Researcher: The target is BaeB, a probable zinc-dependent hydrolase of polyketide biosynthesis, and the binder is a nanobody.

Target: MRIRANNPSPMTLTGTNTYVLTSRDDTAAVIVDPGPELAEHRERFLAEVGDRRLAGIVLTHQHADHSEMLGSVADWAPEVPVYAVLDRFARHTPPVADGDRIVFGDDPLDVIEVVATPGHTGDSISLLHDGVLYSGDTILGEGTTIVTHPEGSLGDYLVSLDRLRELYDSGAYARIEPAHGPTIDSPAEVIDHYRDHRRERIAQVRAALEQGATTAAEVCDIVYHDVDPRVRGAAEQIVRAQLSYLGALSPDDA

Starting nanobody: EVQLVESGGRLVRTGGSLRLSCAASGFPFGFYFMGWFRQAPGKEREVVAAIGNFGSSTWHADSVKGRFTISRDNAKNTVYLQMNSLKPEDTAVYYCAAIEGLNRLGPIVHYWGQGTQVTVSS

What is the site like?

Modeller: It spans loops and helices. With each chain numbered sequentially, not by an antibody scheme, the target offers nonpolar surfaces around Pro10 and Val231, acidic Glu142 and Asp226, and basic Arg201. All structures and outcomes here are computed, and none is confirmed by experiment.

Researcher: Would F33I, in CDR1, disrupt binding?

Modeller: No, predicted binding improves greatly, making this the working design, the base for further edits. Phe33 lies against the target's Leu13, Glu142 and Gly143, while Ile33 keeps only Gly143. Fewer contacts hardly explain the gain, but a compact side chain may fit better.

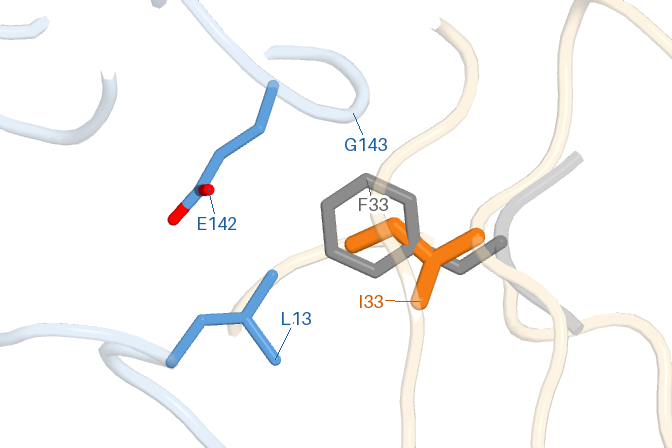
F33I beside target Leu13, Glu142 and Gly143, with the old side chain gray, the new one orange and target residues blue. In every panel, a dashed line is a polar contact in that particular model; some don't hold up in repeat predictions, and the text doesn't count them.

Researcher: Would H110D, in CDR3, hurt the binder's grip?

Modeller: No, binding is expected to hold steady, and the edit is set aside. His110 hydrogen-bonds to the target's Arg201, Gln204 and Val223 backbone. Asp110 trades these for a salt bridge to Arg201, apparently an even exchange.

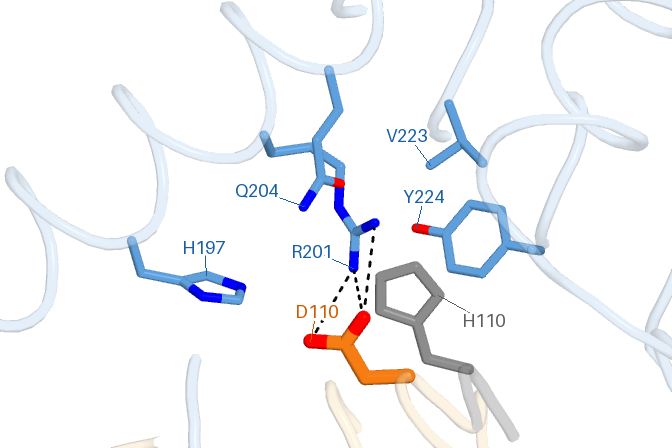
H110D with target Arg201, Gln204, Val223 and Tyr224.

Researcher: How does T58R, in CDR2, stack up against the working design?

Modeller: Roughly level in predicted binding, so Thr58 stays. Either side chain only grazes the target's Thr14, and the added charge finds no partner.

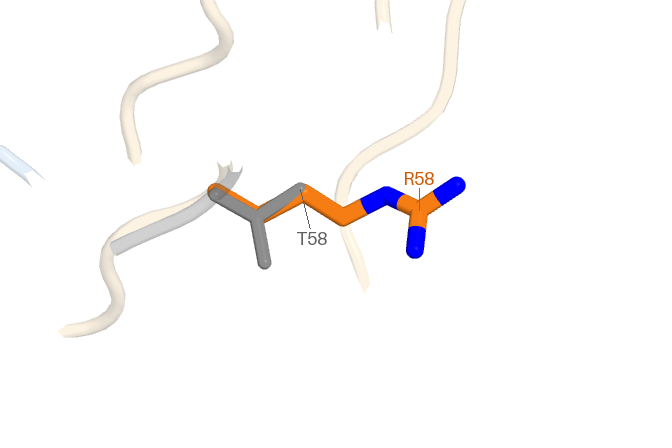
T58R, with no target residue near enough to draw.

Researcher: Tighter or looser binding after F31Y, in CDR1?

Modeller: Neither, really, as modelled, so Phe31 stays. Both rings rest on the target's His193, Asp196 and His197, and the added hydroxyl makes no hydrogen bond to them.

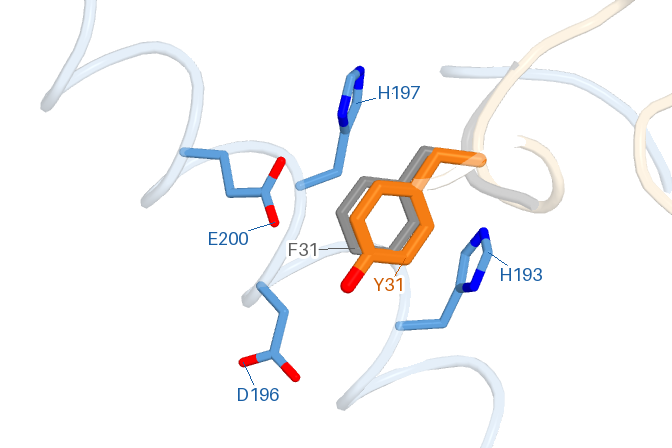
F31Y with target His193, Asp196 and His197.

Researcher: Would F54T, in CDR2, disrupt binding?

Modeller: No, predicted binding looks undisturbed, and the working design stands. Phe54 only brushes the target's Gly141 and Val190, and Thr54 makes no lasting contact, so the ring seems dispensable.

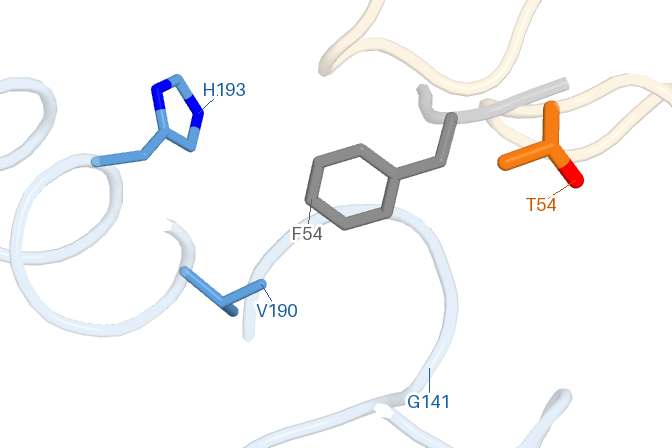
F54T with target Gly141, Val190 and His193.

Researcher: Would L105Y with I108W, both in CDR3, hurt the grip?

Modeller: Yes, predicted binding weakens sharply, and both are dropped. Position 105 stays peripheral. Ile108 nestles among the target's Tyr224, Val231, Ala234 and Ala235; Trp108 loses Ala234 and reaches Val227 and Ile238. The binder's Arg45 also loses its salt bridge to target Asp226. Extra bulk may shift the binder, but neither edit can be singled out.

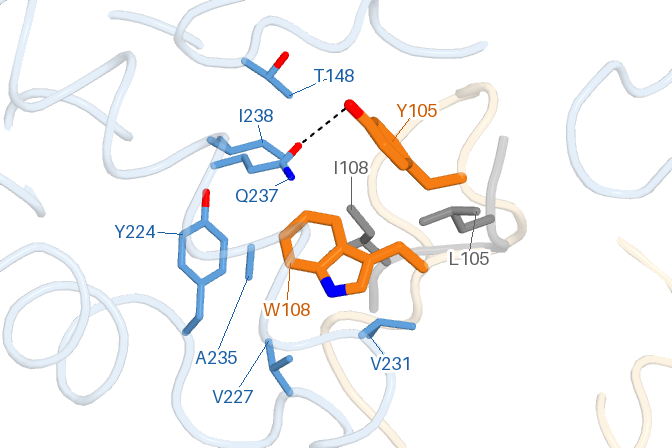
I108W and L105Y with target Thr148, Tyr224, Val231 and Ile238.

Researcher: How does G52S with T58V, both in CDR2, compare with the working design?

Modeller: Behind it in predicted binding, so neither is kept. Ser52 presses on the target's Glu142, which glycine only skims, and Val58 loses the faint touch on target Thr14. The binder's Trp59 comes off target Pro8 and Leu13, suggesting that the pair displaces CDR2.

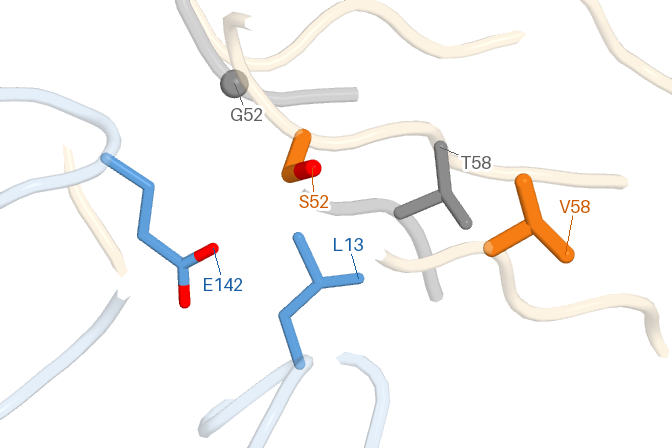
G52S and T58V with target Leu13 and Glu142.

Researcher: Tighter or looser after N103H with H110D, in CDR3?

Modeller: Tighter, by prediction, and both enter the working design. Asn103 hardly reaches the target, whereas the histidine ring settles against its Ile146 and Ala234. Asp110 again pairs with target Arg201, and the binder's Glu100 gains hydrogen bonds to target Thr144 and Tyr224. Since H110D alone is neutral, His103 probably supplies the gain, by itself or in concert with Asp110.

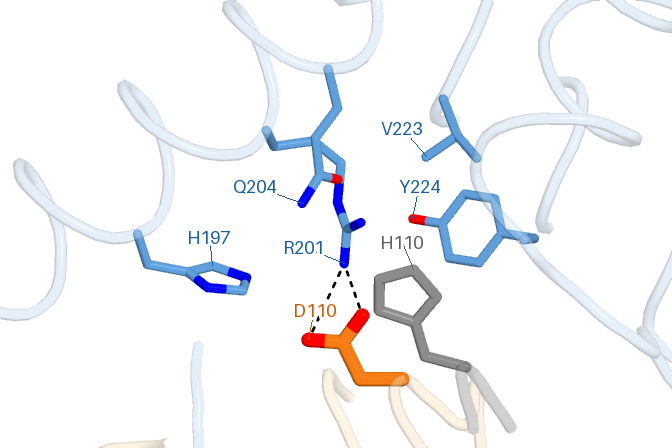
H110D with target His197, Arg201, Gln204 and Tyr224.

Researcher: Would Y32W, in CDR1, disrupt binding?

Modeller: No, computed binding is about the same, so Tyr32 stays. Trp32 leans on the target's His197, which tyrosine now barely reaches. However, a backbone hydrogen bond between binder Glu100 and target Thr144 disappears, perhaps cancelling any benefit.

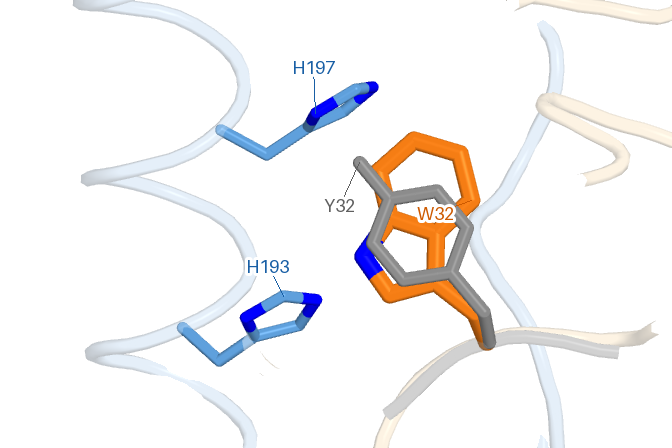
Y32W with target His193 and His197.

Researcher: Would F54D hurt the grip?

Modeller: No, it is predicted to improve it, and Asp54 joins the working design. Phe54 skims the target's Gly141 and Pro182, and Asp54 only Pro182, so the contacts leave this unexplained. Threonine brings no gain in the earlier design, hinting that charge matters more than removing the ring.

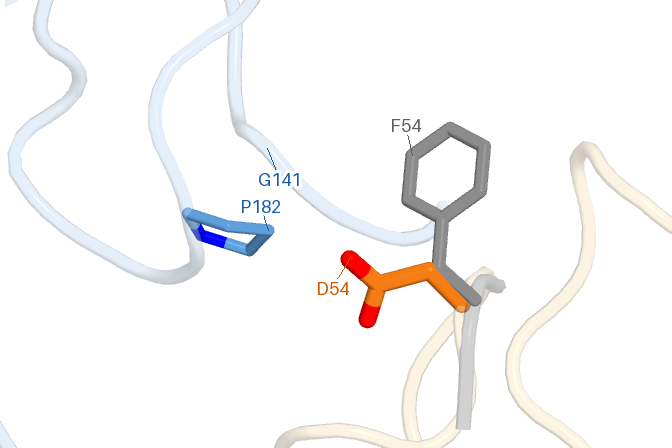
F54D with target Gly141 and Pro182.

Researcher: How does P28L in CDR1, with P107Y in CDR3, stack up?

Modeller: Far behind in predicted binding, so both prolines stay. Position 28 still grazes the target's His193 and position 107 still sits on its Pro10, although binder Arg45 loses a salt bridge to target Asp228. Proline restricts the backbone, so either or both may help shape the binder's loops.

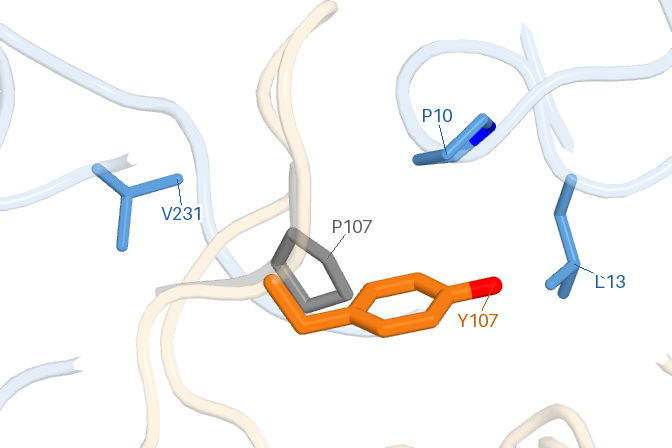
P107Y with target Pro10, Leu13 and Val231.

Researcher: Tighter or looser after E100R, in CDR3?

Modeller: Much looser, as modelled, so Glu100 stays. Glutamate forms a salt bridge with the target's Arg201. Arginine keeps the hydrogen bonds to target Thr144 and Tyr224 but puts a positive charge beside Arg201, making repulsion a likely cause. The binder's Arg45 also loses its salt bridges to target Asp226 and Asp228.

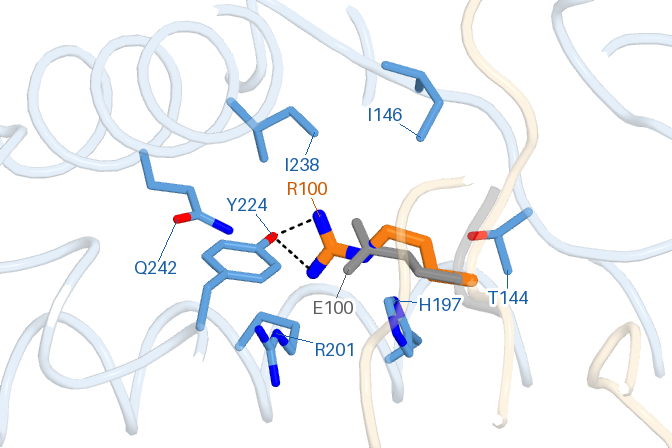
E100R with target Thr144, His197, Arg201 and Tyr224.

Researcher: Would I33M disrupt binding?

Modeller: Yes, predicted binding weakens, so Ile33 stays. Both side chains lie against the target's Glu142 and Gly143, so the contacts offer no explanation. With phenylalanine also behind isoleucine, this spot may prefer a short, branched shape.

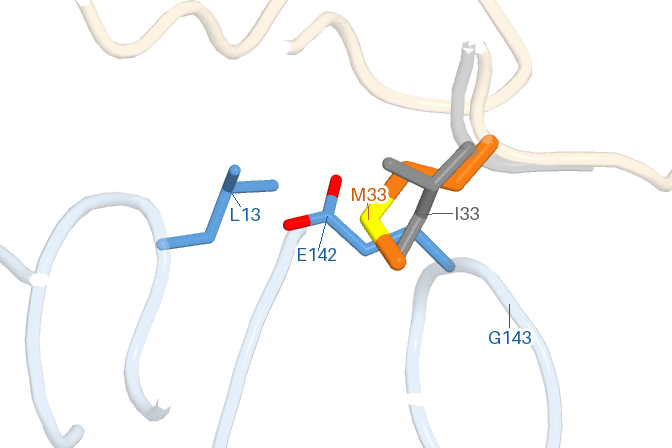
I33M with target Leu13, Glu142 and Gly143.

Researcher: Would N53G in CDR2, with H103F in CDR3, hurt the grip?

Modeller: Yes, it is expected to weaken greatly, and neither edit is kept. Gly53 gives up asparagine's hydrogen bond to the target's Gly143 backbone and may loosen CDR2. Phe103 keeps target Ala234 and adds Ile146, while binder Arg45 loses its salt bridges. The two edits' effects cannot be separated.

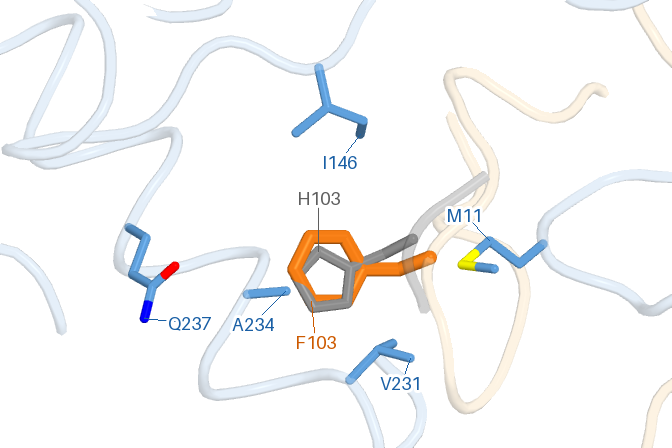
H103F with target Met11, Ile146, Val231 and Ala234.

Researcher: Which design comes out best overall?

Modeller: The one carrying F33I, F54D, N103H and H110D. Its predicted binding is far better than the start's, and its interface is modelled with confidence.

Final nanobody: EVQLVESGGRLVRTGGSLRLSCAASGFPFGFYIMGWFRQAPGKEREVVAAIGNDGSSTWHADSVKGRFTISRDNAKNTVYLQMNSLKPEDTAVYYCAAIEGLHRLGPIVDYWGQGTQVTVSS

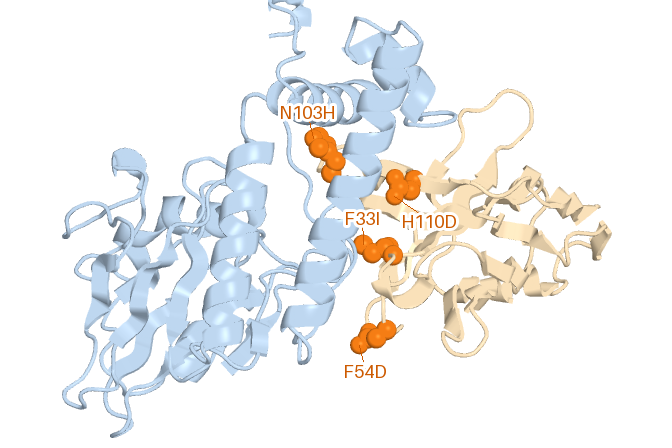
The final complex, with the target pale blue, the binder pale orange and side chains that differ from the start as orange spheres.

Researcher: So what does this target want from a binder?

Modeller: The predictions favor matched charges: the binder's Glu100 and Asp110 facing target Arg201, and framework Arg45 facing target Asp226 and Asp228. Against the target's Glu142 and Gly143, they favor compact Ile33 and hydrogen-bonding Asn53, with Asp54 at the rim. Nonpolar contact comes from the binder's Trp59, Leu102 and Pro107 around target Pro10, Ile108 on target Tyr224 and Val231, and His103 on target Ala234.

They disfavor arginine at binder position 100 and phenylalanine or methionine at 33. Less certainly, because those edits come in pairs, they warn against enlarging 105 and 108, replacing prolines 28 and 107, or combining Ser52 with Val58 or Gly53 with Phe103.